# A nanobody against a DUF4189 domain-containing protein

We begin with a nanobody of 125 residues, docked mainly through its CDR3 loop onto a DUF4189 domain-containing protein from Alphaproteobacteria.

The target sequence is MRLPHLPRRAVLASIAVITLAACQTAQSAGNPYKSALPALQKAGGGKTCTSCFLNKYAPATFNKAFAVSKDGAYGGRWGKDLSISAAKRAALDSCRKKPNYNPANPCVIFFENDKLVWKP

The starting nanobody is QVQLVETGGGLVQTGGSLRLSCKASGRTSGIFVMGWFRQAPGKERDFVAKIEWSDGSTTYADSVKGRFTISRDNASNMVYLLMNNLKPEDTAVYYCAAARRLPGGSTNYGAQQYWGQGTQVTVSS

In silico complex, binder last:
């Protein structure tokens, strides 16, 4: 069910409390991790980064975050993180520690939980 | 899709106990983990506890270990959080969460998370 597209419409206190904000939730869309692979390539992800994203990050539960740089540095945090902010900081730190990290092309957050947040 | 409904919240004094319940309904096949998060005023939604559906193994945030117990009822898609020795810092809205495997290739399943509406727990001094 895709509709109400009425996040923020508080008056519709429907039992099926699927709310959609301006960035709409997609409850039955395809696999958001696989759908994000073209963006990951554009963001700089190479083969090892893509393997980590699909095989370690995607199956993990929340809270989790994944970071990438244009030079292909990457890092993720998943599992027992207490908050999304802590997961994001850890993902960025892990990304910055990669041997191919270049400060001129900083690590940025690519994914938060099951949502693509990277913009080209 | 998956609907999650929490019950059992309320007001309790420091040192007291509450038990939260969560019922999953809808497309519940493929759920592989259920658990609890909480959000205090002005804070992010933080992990509390989870239970794996296949083997019943549990994981807890350090701040609740030894005080909270997560359990499940296999037959009813129910998950429970027994909260003992409650403290004012446990005051929060408690959200049930479930993760469901996305359809896809045999080795590359992603996790999609579902949330309940939350139930308020208030621990007074």

Every structure and every effect on binding here comes from a computer prediction, and none from measurement. Numbering runs sequentially along each chain, without an antibody scheme.

In CDR3, the binder's L102 rests against target N31, P32 and Y33, while A111 hydrogen-bonds through its backbone to target Y33 and A58. Binder Q113 and framework F37 lie against target F62, and F32 of CDR1 meets target T61. Framework E44 hydrogen-bonds to target I84 and S85.

All swaps are in the binder. Each variant is built on, and compared with, the best design so far, which I call the reference.

## CDR3 and the target's helices

We start with A99V, P103T and G105Q. A99 grazes target T61, P103 grazes target N31, and G105 has no steady partner. With these swaps, the predicted affinity falls. None of the new side chains holds a contact, although binder Y109 gains a backbone hydrogen bond to target N31. The contacts don't single out a cause.

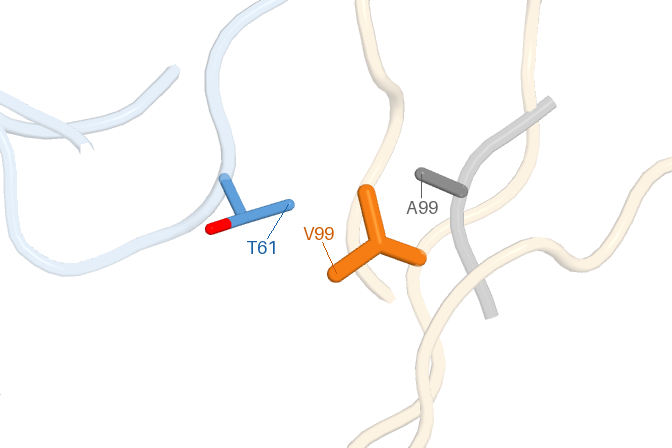
A99V beside target T61, with the old side chain gray, the new one orange and the target blue. Dashes in these pictures mark polar contacts in a single prediction; the text follows the consensus of the predictions, so the two can differ.

Next comes G110D, at a glycine that lightly touches target N31, Y33, A58 and P59. Carrying it, the binder is predicted to be impaired in binding, and no reliable pose emerges. This patch is uncharged and partly hydrophobic, so it may offer a carboxylate little in exchange for lost water.

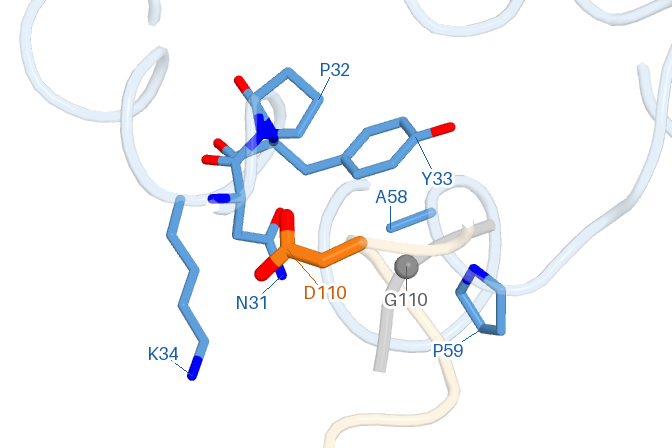
G110D laid onto the reference pose, among target N31, Y33, A58 and P59.

Now take G105K, T107S and Y114Q. Of the old residues, only T107 reaches the target, brushing N55. This variant performs far worse than the reference in the prediction. Its placement is uncertain, and the slight original contacts don't explain so large a drop.

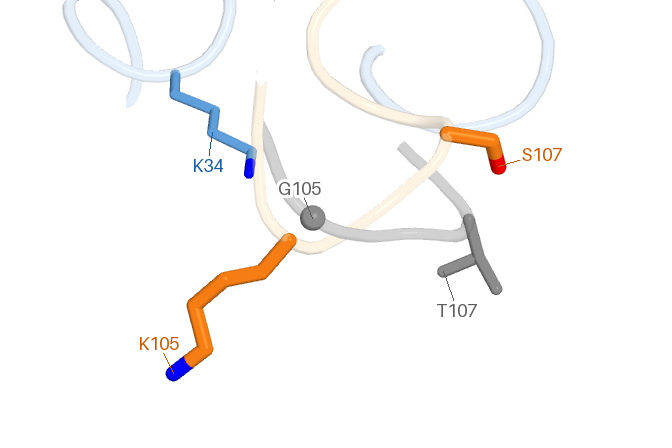
T107S and G105K laid onto the reference pose, near target K34.

The same positions take G105E, T107I and Y114W, again with only T107's light touch on target N55 directly at stake. Think of this set as a predicted downgrade to binding. It has no dependable pose either; perhaps the swaps disturb the loop's own shape.

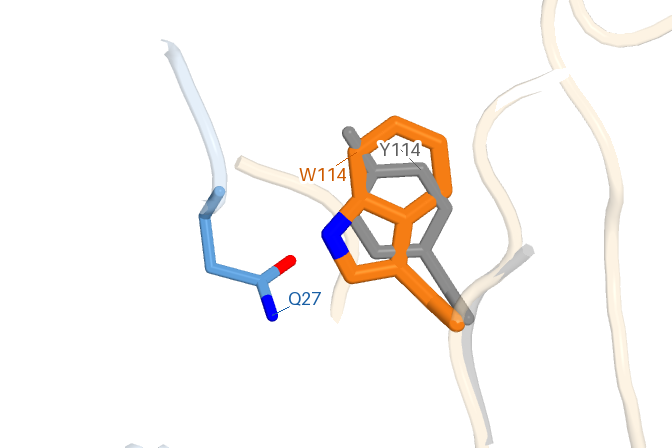
Y114W laid onto the reference pose, near target Q27.

Then come T107Y, N108L and Q112A. T107 brushes target N55, N108 skims target N31, K34, L54 and N55, and Q112 just reaches target D114. Relative to the reference, these swaps greatly weaken the predicted association. With no trustworthy pose, we cannot apportion the loss among them.

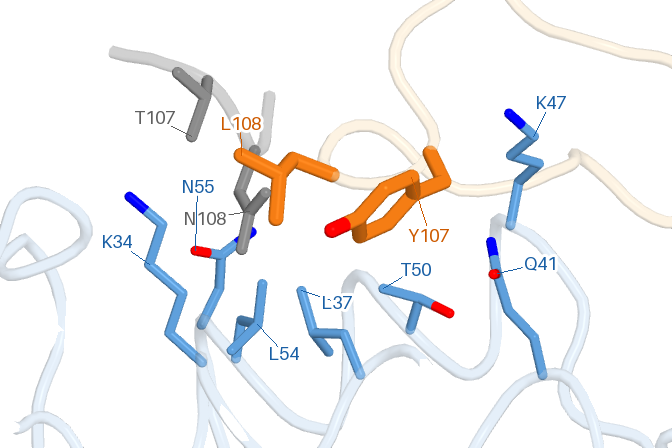
N108L and T107Y, with target residues including K34, L54 and N55.

## The end of CDR3 and the loops it faces

Q113R replaces the glutamine lying against target F62. In this variant, the modelled bond with the target is far weaker than in the reference, and the binder finds no convincing position. A longer, charged side chain probably fits poorly where glutamine meets the aromatic ring.

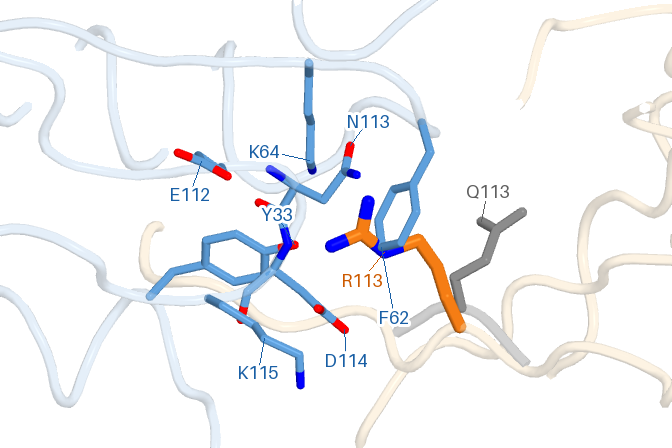
Q113R laid onto the reference pose, near target F62, K64, N113 and D114.

Consider G105R, N108S and Y114F. N108 skims target N31, K34, L54 and N55, while the other two have no steady partner. With these swaps, predicted affinity stays about where it was, and we keep the reference. The new residues make no lasting contact, but binder A99 settles against target F62, and binder Q113 meets target N113 and forms a backbone hydrogen bond to D114. Apparently N108's light contacts are dispensable.

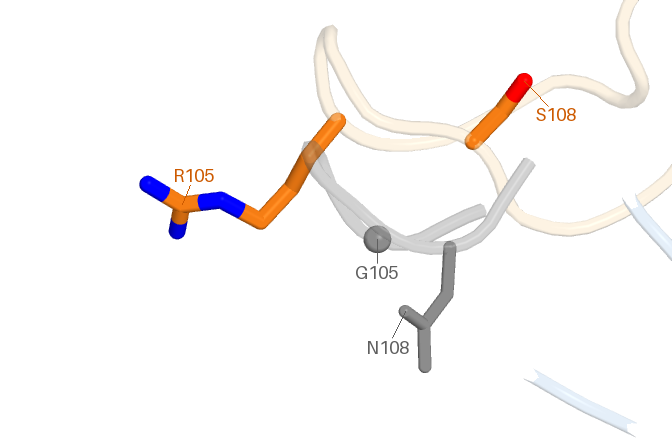
N108S and G105R, with the old binder laid onto the new pose and no target residue close enough to draw.

Next we combine T107Y, N108T and G110D. T107 and N108 both brush target N55, among other neighbours for N108, and G110 lies by target Y33 and A58. Carrying these, the binder is severely impaired in predicted binding. No reliable pose appears. The aspartate is a suspect, since it also lowers the prediction alone.

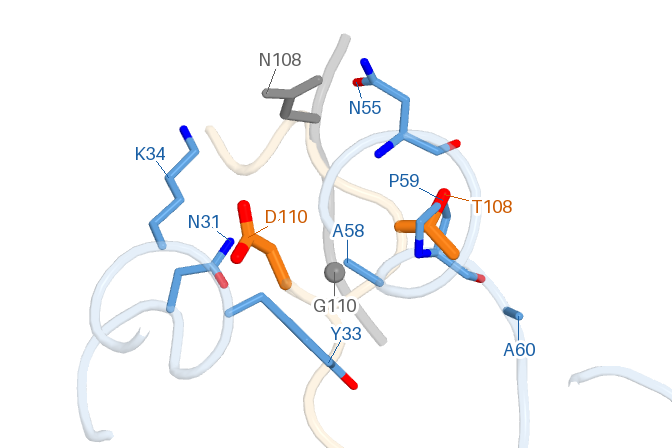
N108T and G110D laid onto the reference pose, near target N31, Y33, N55 and A58.

A111F changes the residue whose backbone bonds to target Y33 and A58. This variant is predicted to perform far worse than the reference, and its pose is unresolved. Backbone hydrogen bonds need a close approach, which a phenyl ring here would plausibly prevent.

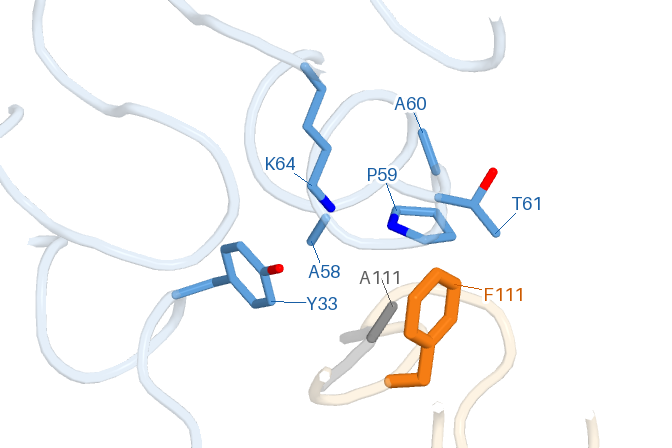
A111F among target Y33, A58, P59 and T61.

One position along, Q112K replaces a glutamine that only just reaches target D114. Think of it as a predicted upgrade to binding; it becomes the reference. The lysine lightly touches target G30, P32 and D114. Binder A99 now rests on target F62, and binder Q113 both leans on and hydrogen-bonds to target N113. A positive charge near D114 may help seat the loop, although no salt bridge appears.

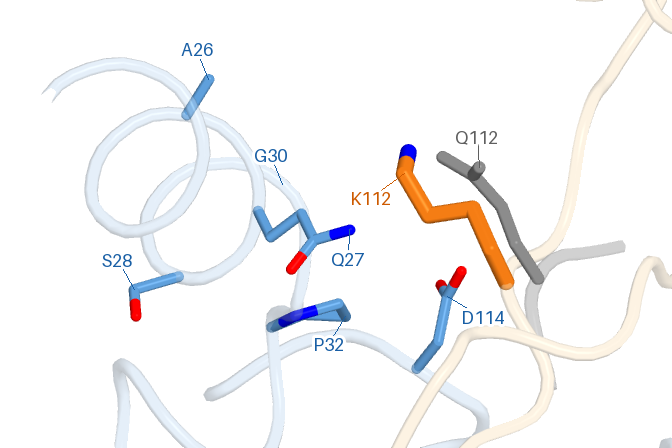
Q112K near target G30, P32 and D114.

## The stretch from L54 to F62 and its surroundings

Now come T107Y, N108Y and K112Q. The first two old residues brush target N55, N108 also L54, and K112 skims target G30, P32 and D114. Relative to the reference, the set weakens the computed association. The pose shifts: Y108 lies on target K34 and L54, Q112 hydrogen-bonds to target S28, and Y107 has no steady partner. Binder T59 gains target D81, but Q113 loses its hydrogen bond to target N113. Giving up the lysine may outweigh the new contacts.

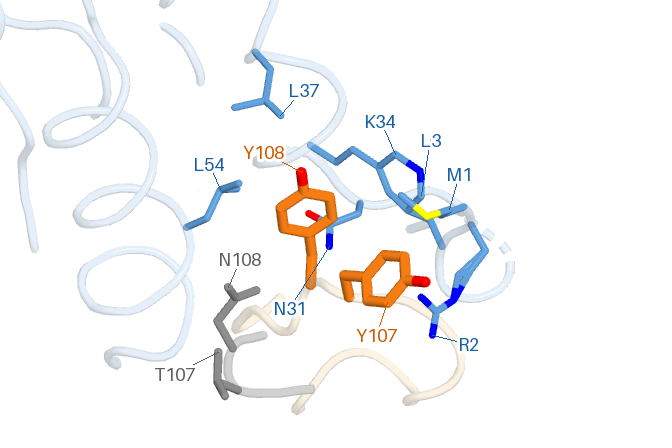
N108Y and T107Y near target N31, K34 and L54, with the old binder laid onto the new pose.

G110L puts a branched hydrocarbon where glycine grazes target Y33, A58 and P59. In this variant, the predicted bond is weaker than in the reference. Leucine does fit against target N31, Y33 and A58, but binder L102 loses its hold on N31. It may simply trade one contact for another.

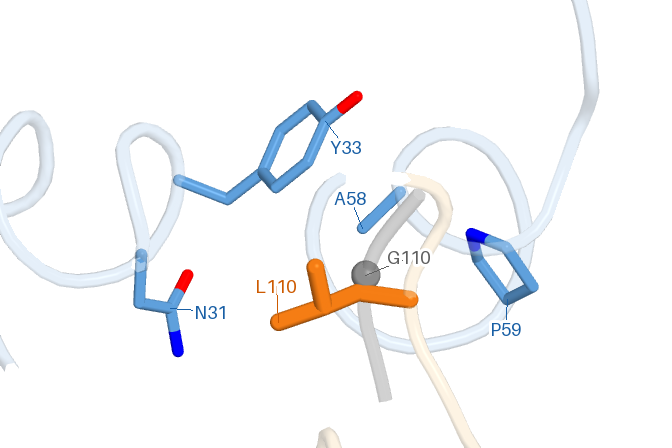
G110L among target N31, Y33, A58 and P59.

Take F32M, A99N and N108K. F32 rests on target T61, A99 on F62, and N108 brushes L54 and N55. With these swaps, predicted affinity rises, and all are carried forward. M32 keeps target T61, while N99 lies against T61 and F62 and hydrogen-bonds to the F62 backbone. K108 settles on target N55 and binder Y109 on P59, though Q113's hydrogen bond to target N113 goes. A small amide reaching an exposed backbone is an attractive explanation, but no variant isolates it.

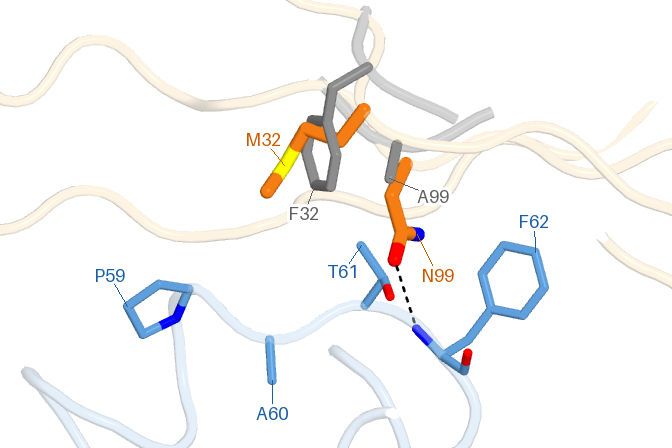
A99N and F32M beside target P59, A60, T61 and F62.

K112Y replaces a lysine that now lightly touches target A29 and D114. Carrying it, the binder is greatly impaired in predicted binding and has no settled pose. Losing the charge, or adding a rigid ring beside A111, could be responsible.

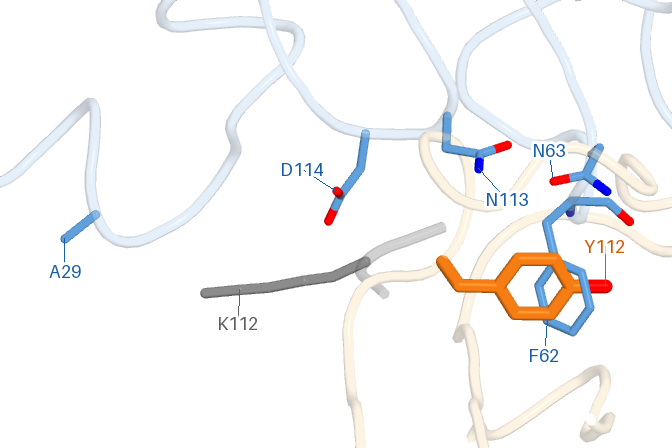
K112Y laid onto the reference pose, near target A29, N113 and D114.

Next are M32F, K108V and K112Q, at residues resting on target T61, resting on N55, and skimming A29 and D114, respectively. This variant performs far worse than the reference in the model. F32 keeps target T61, but V108 only grazes N31 and L54, and Q112 only G30. Binder N99 loses target T61, and Y109 loses P59. Removing both lysines may loosen the loop; N99 evidently cannot sustain the gain in this setting.

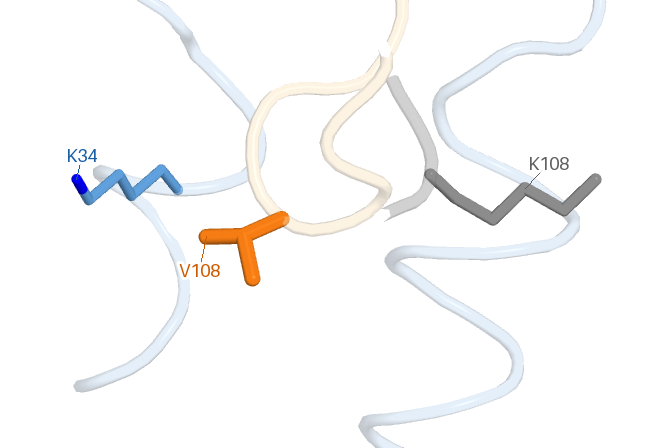
K108V near target K34, with the old binder laid onto the new pose.

G110N returns us to the glycine beside target Y33, A58 and P59. Think of this swap as a large predicted downgrade. No dependable pose is found. As with aspartate, a short polar side chain may be a poor match for this patch.

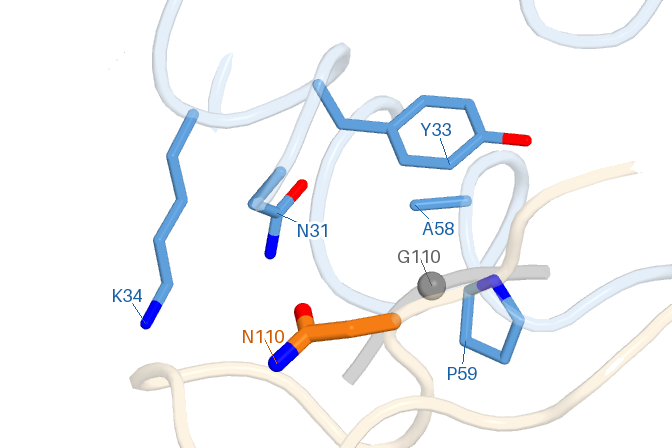
G110N laid onto the reference pose, among target N31, Y33, A58 and P59.

Now consider N99F, K108P and Q113G. N99 holds target T61 and F62, K108 rests on N55, and Q113 lies against F62 and D114, with a backbone bond to the latter. Relative to the reference, these swaps sharply weaken the predicted association. The pose moves. F99 still meets target F62 but lacks the hydrogen bond, and P108 and G113 make only glancing contacts. Binder M32, V33 and F37 lose target T61, F62 and N63, respectively, suggesting that the grip around F62 depends on several residues together.

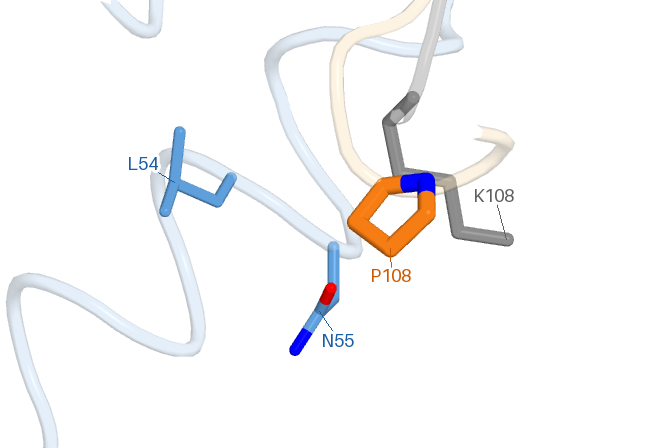
K108P beside target L54 and N55.

Then come E52M, T107Y and G110Y. E52, in CDR2, grazes target T61, T107 grazes K34, and G110 skims Y33, A58 and P59. In this variant, the predicted bond is stronger than in the reference, and we keep all three swaps. M52 still only grazes target T61. Y107 rests on target L54, and Y110 spreads across N31, P32, Y33 and A58, while binder L102 lets go of N31 and K108 of N55. A broad ring may cover this patch well enough to repay those losses, where leucine does not. Credit remains shared, and T107Y also occurs in lower-ranked variants.

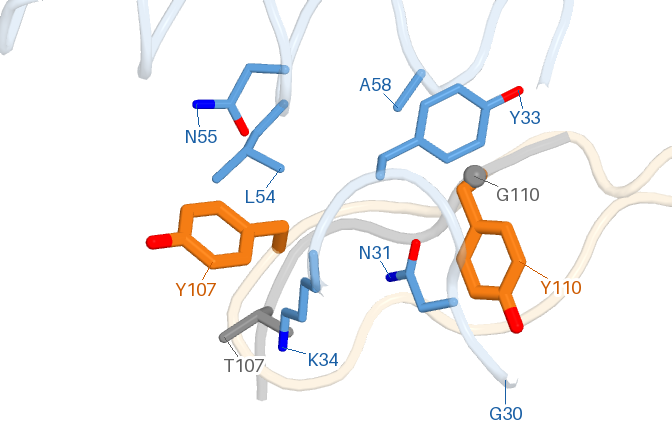
G110Y and T107Y against target N31, Y33, L54 and A58.

## The whole interface

That variant is the best overall, predicted to bind far better than the start and modelled with a confident interface. It carries F32M, E52M, A99N, T107Y, N108K, G110Y and Q112K.

Its sequence is QVQLVETGGGLVQTGGSLRLSCKASGRTSGIMVMGWFRQAPGKERDFVAKIMWSDGSTTYADSVKGRFTISRDNASNMVYLLMNNLKPEDTAVYYCAANRRLPGGSYKYYAKQYWGQGTQVTVSS

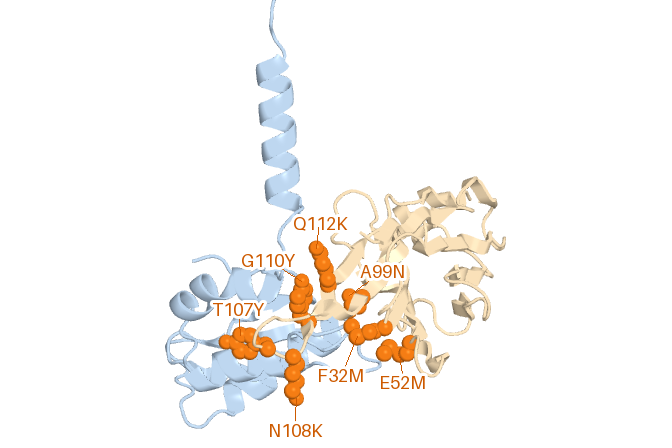
The final complex, with the target pale blue, the binder pale orange and the changed side chains as orange spheres.

So what does this target want? The predictions favor enclosing its T61 and F62 with binder M32, V33, F37, K50, A97, N99 and Q113. They favor a small amide at 99 that, like K50, bonds to the target's F62 backbone, and glutamine kept at 113. Around the edge, binder F47 meets target N63, and T59 meets D81.

Along CDR3, they favor alanine at 111, with its backbone bonds to target Y33 and A58. Lysine at 112, which ends up hydrogen-bonded to the target's A29 backbone, is the one gain shown by a lone swap. Tyrosines at 107, 109 and 110 cover target L54, P59 and the patch around Y33, though those at 107 and 110 help only as part of a tested combination.

The predictions argue against bulk at 111, arginine at 113, giving up the lysine at 112, and aspartate, asparagine or leucine at 110.